# Mutating a minibinder against a Nocardia protein

The target is the PEP-utilising enzyme mobile domain-containing protein from Nocardia.

Target sequence: MPEAPIVTGVAASRGVVAGPVRLVRGVDDFDVVEPGDVIVCRVTDPSWTALFGVAAAVVTETGGILSHAAIVAREFGIPAVVAAEGAMETLANHRNISVDGTKGHVHAARSTHH

Starting binder: MKLSREELRAERDFYRRRFARMDEYLEELEEEVRRTGDEDLREQYEKIREDHERLKAKFIRKYADVQ

Modelled complex:
Amino acid sequence: MPEAPIVTGVAASRGVVAGPVRLVRGVDDFDVVEPGDVIVCRVTDPSWTALFGVAAAVVTETGGILSHAAIVAREFGIPAVVAAEGAMETLANHRNISVDGTKGHVHAARSTHH
Amino acid sequence: MKLSREELRAERDFYRRRFARMDEYLEELEEEVRRTGDEDLREQYEKIREDHERLKAKFIRKYADVQ
């Protein structure tokens, strides 16, 4: 009974992990980020690199496999889906998600861990 | 649902390694700043380092009770 993904994009960095949704629109949102959050944003700026130290996974609306988010995610071994058009609007309706960076899929999740 | 003590220690250790990886990244970036003298890169480095230290403080607080 696999459920359909609620968001799809480009598989940028392998792995599957779940966590709470953390929308990051800009630097003002850094204060609410907690270790284990799944970072969901439009695009990453190189100055945002510190967030990769705490992110369980990263989902971006733009970019590709050579984008900053994809490259840094692979460097840190963080599951990542990029080019996920509409991700911020869609995922704002979910508290927890599972990111499949191997397939480029995001699914709804029930738990805030794993 | 609460994590077991063993699960909490594993989570702490996972992020401890992640912060160590970030420390290494910042050391390499600082070296590049010195080598190039690039002012934009220096400003980038300083912002990332400051954010990294703030996030580290949150990590320490989150796992302060894990023994």

All structures and binding changes here are computed predictions, not measurements.

## 1. R21F+D51S+F59R

Binder R21 touches target F76, D51 touches target F30, and F59 grazes target P35. What does R21F+D51S+F59R do?

Result: It is predicted to bind far worse than the start. The mutant cannot be placed reliably on the target, so contacts offer no explanation.

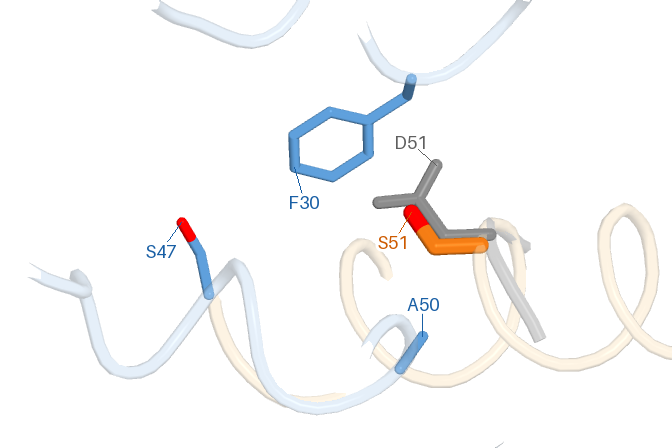
D51S near target F30, S47 and A50, overlaid on the earlier pose, with the old side chain gray, the new orange and target residues blue. Dashes in these pictures mark polar contacts in a single prediction; the discussion ignores those that don't recur across predictions.

## 2. F19Q

Binder F19 rests against target V54. How does F19Q fare?

Result: It is expected to help and becomes the running best. Q19 hydrogen-bonds to the backbone of target G53, which may outweigh the bond lost between binder Y15 and target G36.

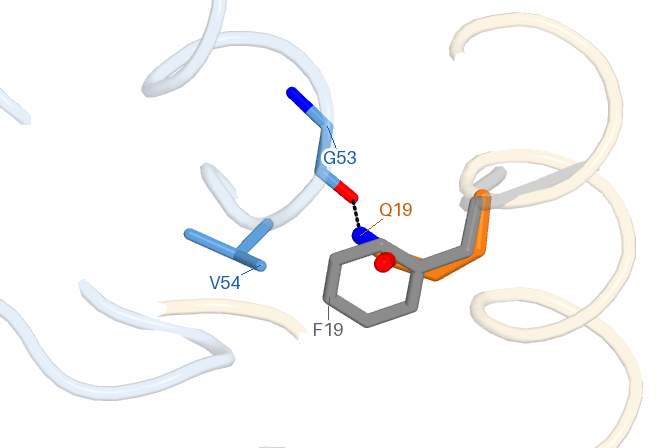
F19Q beside target G53 and V54.

## 3. M1F

Binder M1, in a loop, has no lasting target contact. What follows from M1F?

Result: Predicted binding is worse. F1 reaches target H114, but that added contact does not explain the decline.

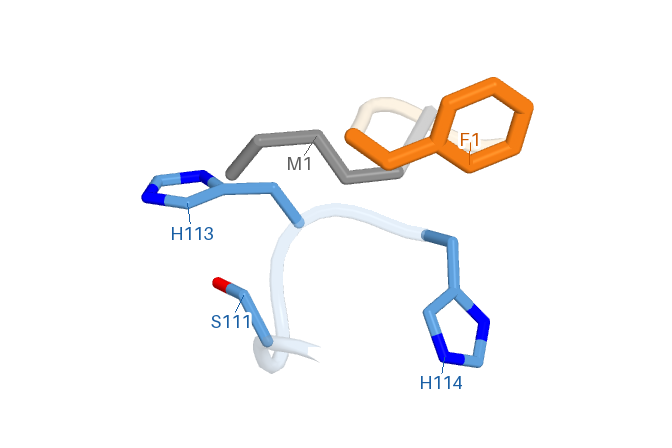
M1F near target S111, H113 and H114.

## 4. K2H+Q19L+H52W

Binder K2 has no stable partner, Q19 bonds to target G53, and H52 grazes target A50. What about K2H+Q19L+H52W?

Result: The combination is expected to hurt. W52 meets target G53 and V54, but leucine's side chain cannot replace the hydrogen bond of binder Q19, a plausible cause.

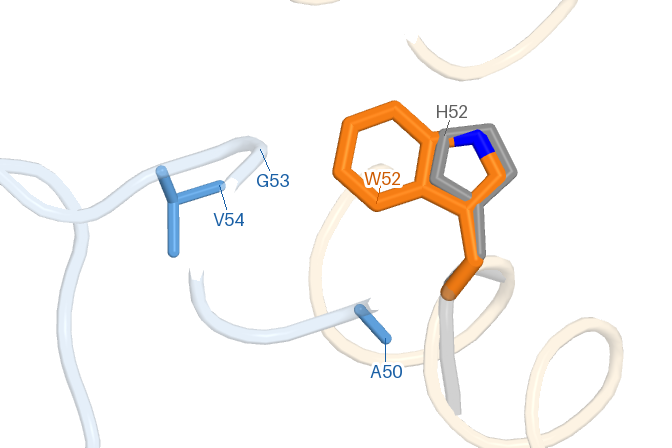
H52W beside target A50, G53 and V54.

## 5. D65H

Binder loop residue D65 makes no consistent target contact. Does D65H matter?

Result: Predicted binding is about the same, probably because H65 also stays unengaged. The mutation is not kept.

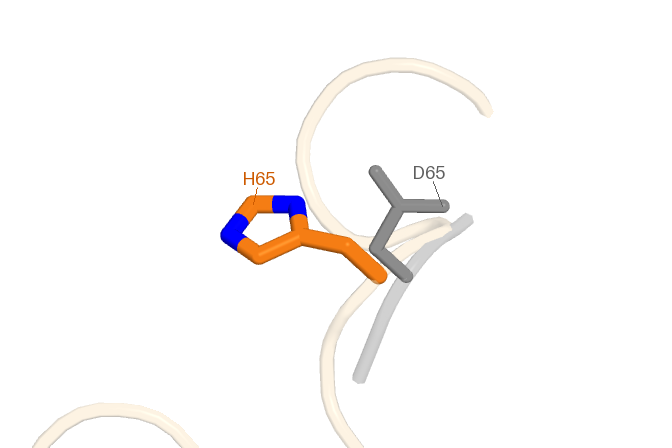
D65H, with no target residue close enough to draw.

## 6. K2N+M22L+L55F

Binder K2 is unengaged, M22 touches target T49, A50, F52 and F76, and L55 touches target V33, A50, L51 and V54. How does K2N+M22L+L55F compare?

Result: It is predicted to bind about equally and is set aside. L22 keeps only target A50 and F76, while F55 adds target F30. Both remain hydrophobic, and their effects may cancel.

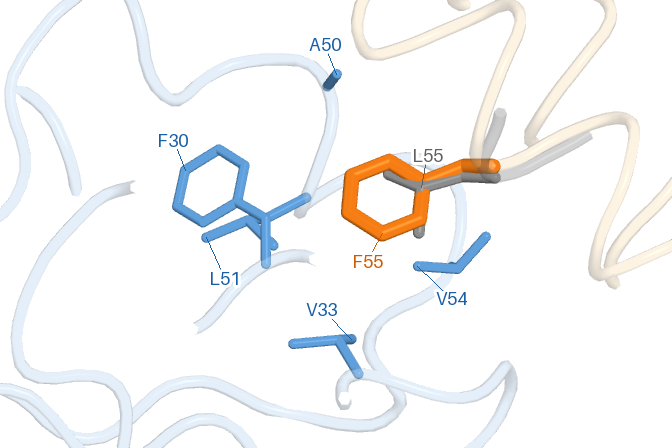
L55F among target F30, V33, A50, L51 and V54.

## 7. I48L+D51N+K62N

Binder I48 lies against target S47, T49 and A50, D51 touches target F30, and K62 bonds to target P35's backbone. What does I48L+D51N+K62N do?

Result: It is expected to hurt greatly. L48 keeps the same partners, while N51 hydrogen-bonds to target S47 and N62 to target E34. Losing backbone bonds from binder K62 to target P35 and binder K58 to target V33 may outweigh these gains.

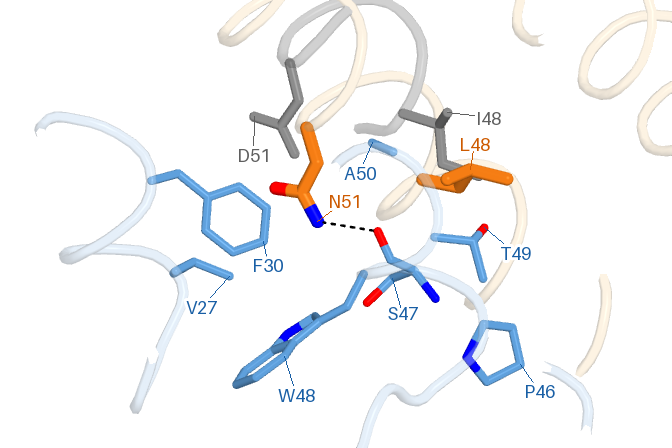
I48L+D51N near target F30, S47, T49 and A50.

## 8. K62V

Binder K62 both touches target P35 and bonds to its backbone. What happens with K62V?

Result: The mutant is predicted to bind worse. Valine still touches target P35 but has no side-chain donor, suggesting that the hydrogen bond matters.

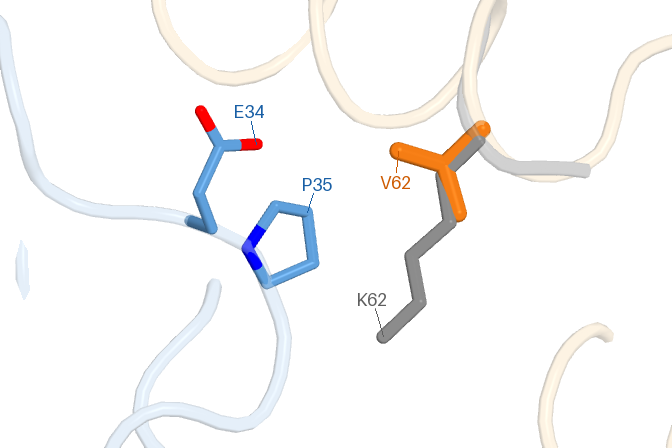
K62V beside target E34 and P35.

## 9. K47Q

Binder K47 only brushes target V27, F30 and S47. How does K47Q fare?

Result: Little change in binding is expected, and the running best stands. Q47 has no lasting contact, and the lysine probably contributes little to begin with.

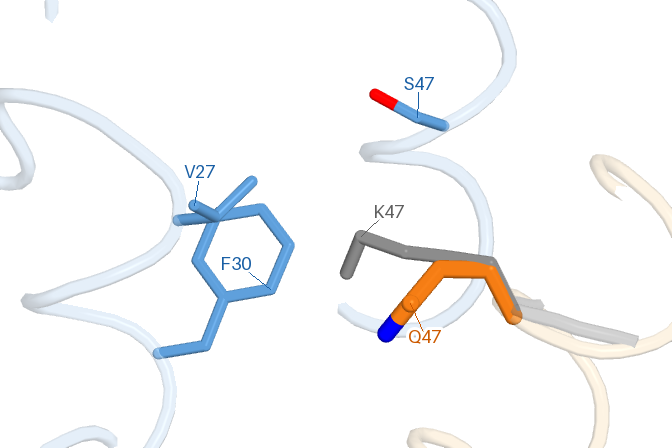
K47Q near target V27, F30 and S47.

## 10. R21M

Binder R21, on the first helix, leans on target F76. What is the effect of R21M?

Result: It is expected to hurt. M21 still touches target F76, while binder M22 loses target F52. Arginine's charge may suit the nearby target E75, though the contacts do not establish this.

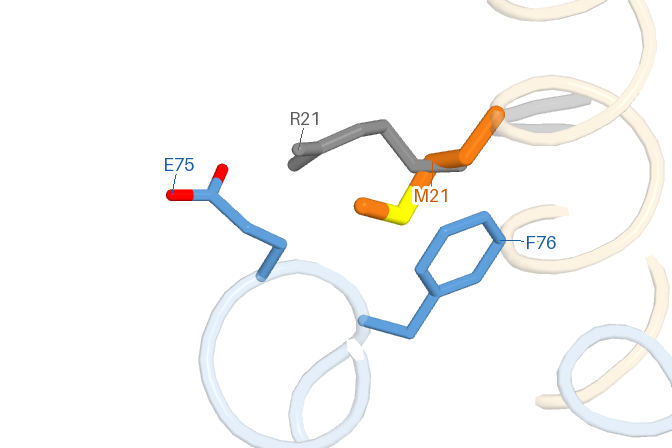
R21M beside target E75 and F76.

## 11. L3I+Q44E+K47R

Binder L3 grazes target H113, Q44 grazes target P46, and K47 brushes target V27, F30 and S47. What about L3I+Q44E+K47R?

Result: Predicted binding is worse. I3 is unengaged, E44 rests on target P46, and R47 only skims target S47. A charge against proline's nonpolar ring may be unfavorable, but no mutation is isolated.

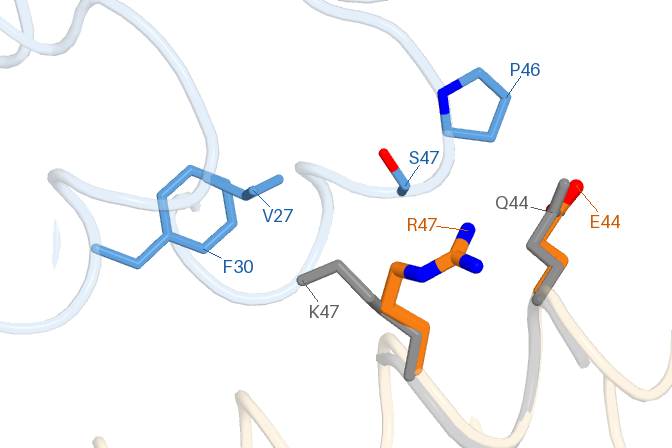
Q44E+K47R near target V27, F30, P46 and S47.

## 12. K58Y

Binder K58 bonds to the backbones of target D31 and V33 and forms a salt bridge with target E34. What does K58Y do?

Result: It is predicted to bind far worse. Y58 hydrogen-bonds to target E34, but the salt bridge and backbone bonds vanish, as does binder K62's bond to target P35. A neutral ring apparently cannot replace lysine's charged tip among these oxygens.

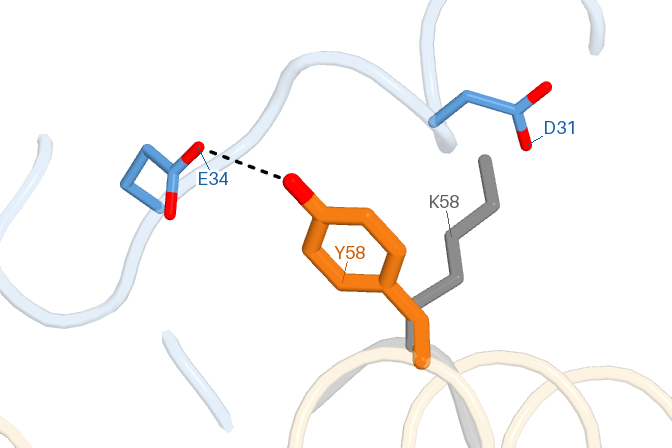
K58Y near target D31 and E34, with the old binder overlaid on the new pose.

## 13. Y15P+R21Y+M22F

Binder Y15 touches target V54, R21 touches target F76, and M22 meets target T49, A50, F52 and F76. How does Y15P+R21Y+M22F compare?

Result: It is expected to hurt severely, and no reliable binding arrangement emerges. Proline may disrupt the first helix, or the new aromatic rings may crowd the interface.

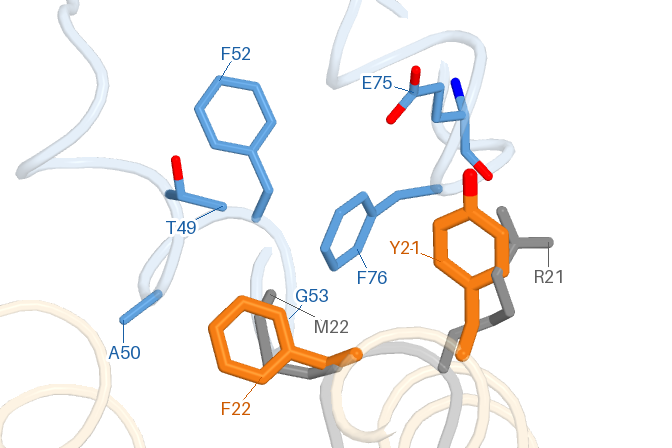
R21Y+M22F near target T49, A50, F52, E75 and F76.

## 14. L3I+R18L+F59S

Binder R18 bonds to the backbones of target F52 and A55 and touches target G53, F76 and I78. Binder L3 and F59 graze target H113 and P35, respectively. What follows from L3I+R18L+F59S?

Result: Predicted binding is far worse, and the binder's placement is uncertain. Losing arginine's hydrogen bonds is a likely contributor, though R18L is not tested alone.

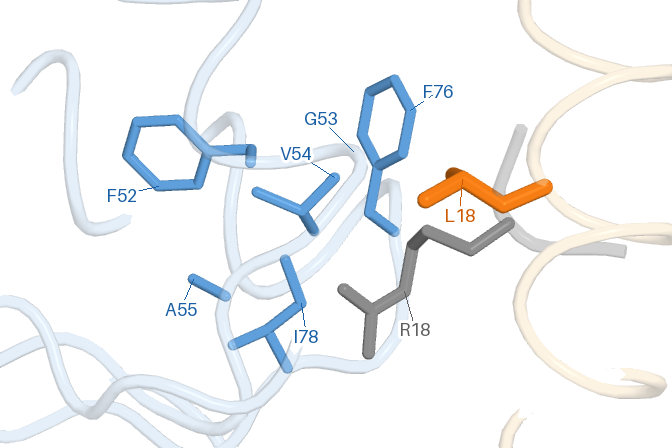
R18L overlaid on the earlier pose, near target F52, A55, F76 and I78.

## 15. Y15T+Q44L

Binder Y15 rests on target V54, and Q44 grazes target P46. What does Y15T+Q44L do?

Result: It is predicted to bind better and becomes the running best. T15 retains target V54, L44 settles against target P46 and S47, and binder R18 shifts its backbone bonding to target G77. Leucine may suit the proline ring, but either mutation could be responsible.

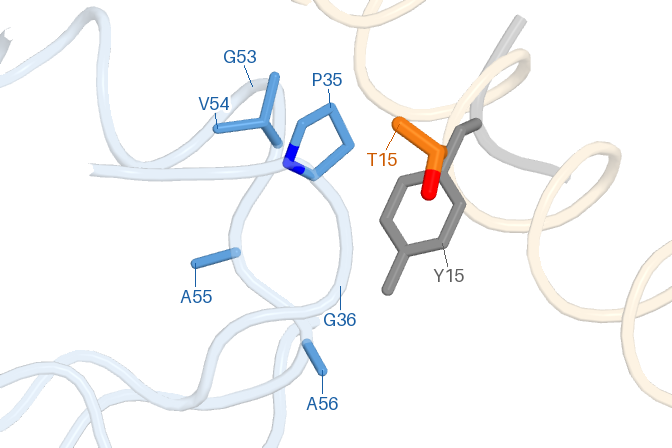
Y15T near target P35, G36 and V54.

## 16. E11Q

Binder E11 lightly touches target P35 and G36. How does E11Q fare?

Result: It is expected to make little difference and is not kept. Q11 only skims target G36, so this charge seems unimportant.

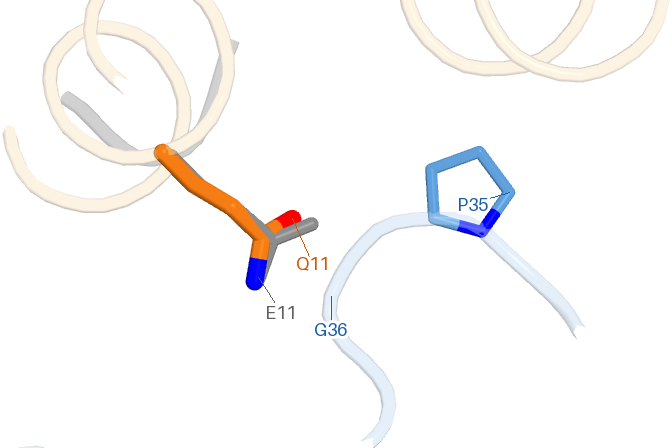
E11Q beside target P35 and G36.

## 17. E11Q+K47F+D51V

Binder E11 grazes target P35 and G36, K47 now rests on target S47, and D51 touches target F30. What about E11Q+K47F+D51V?

Result: It is expected to help and becomes the running best. F47 covers target V27, F30 and S47, V51 meets target F30 and A50, and binder R54 gains a salt bridge with target D31. Since E11Q alone changes little, the benefit probably comes from replacing charges with nonpolar side chains against this hydrophobic patch.

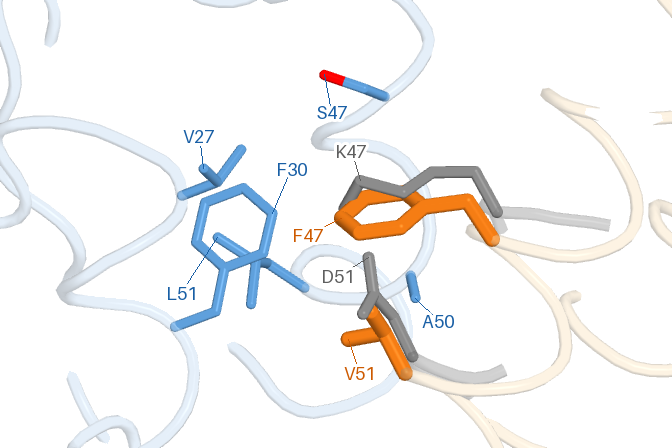
K47F+D51V against target V27, F30, S47 and A50.

## What the predictions favor

The overall best design carries E11Q+Y15T+F19Q+Q44L+K47F+D51V and is predicted to bind far better than the start.

Final binder: MKLSREELRAQRDFTRRRQARMDEYLEELEEEVRRTGDEDLRELYEFIREVHERLKAKFIRKYADVQ

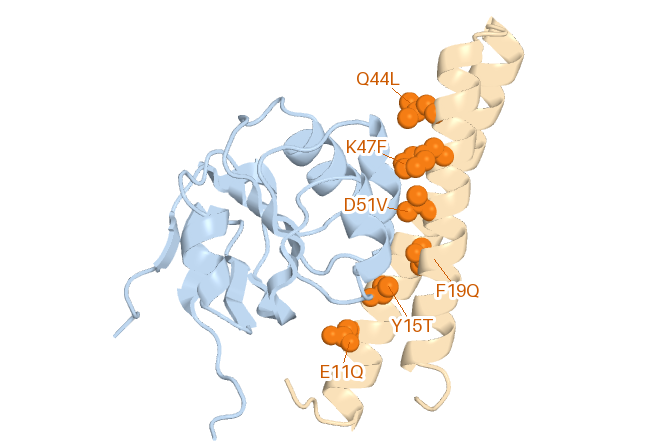
The final complex, with the target pale blue, the binder pale orange and side chains that differ from the start as orange spheres.

The predictions favor a nonpolar binder face, formed by M22, L44, F47, I48, V51 and L55, over target V27, F30, P46, A50 and V54. They also favor hydrogen-bond donors that reach the target's backbone: binder Q19 to target G53, K58 to target D31 and V33, K62 to target P35, and R18 and R21 to target F76 and E75. Positive charges at binder 54 and 58 complement target D31 and E34.

The predictions argue against replacing those donors with hydrophobic or aromatic residues, especially at binder 58. Proline in the first helix and a negative charge at binder 44 look risky too, though each appears only alongside other mutations. Mutants altering the binder's end loops show no predicted gain.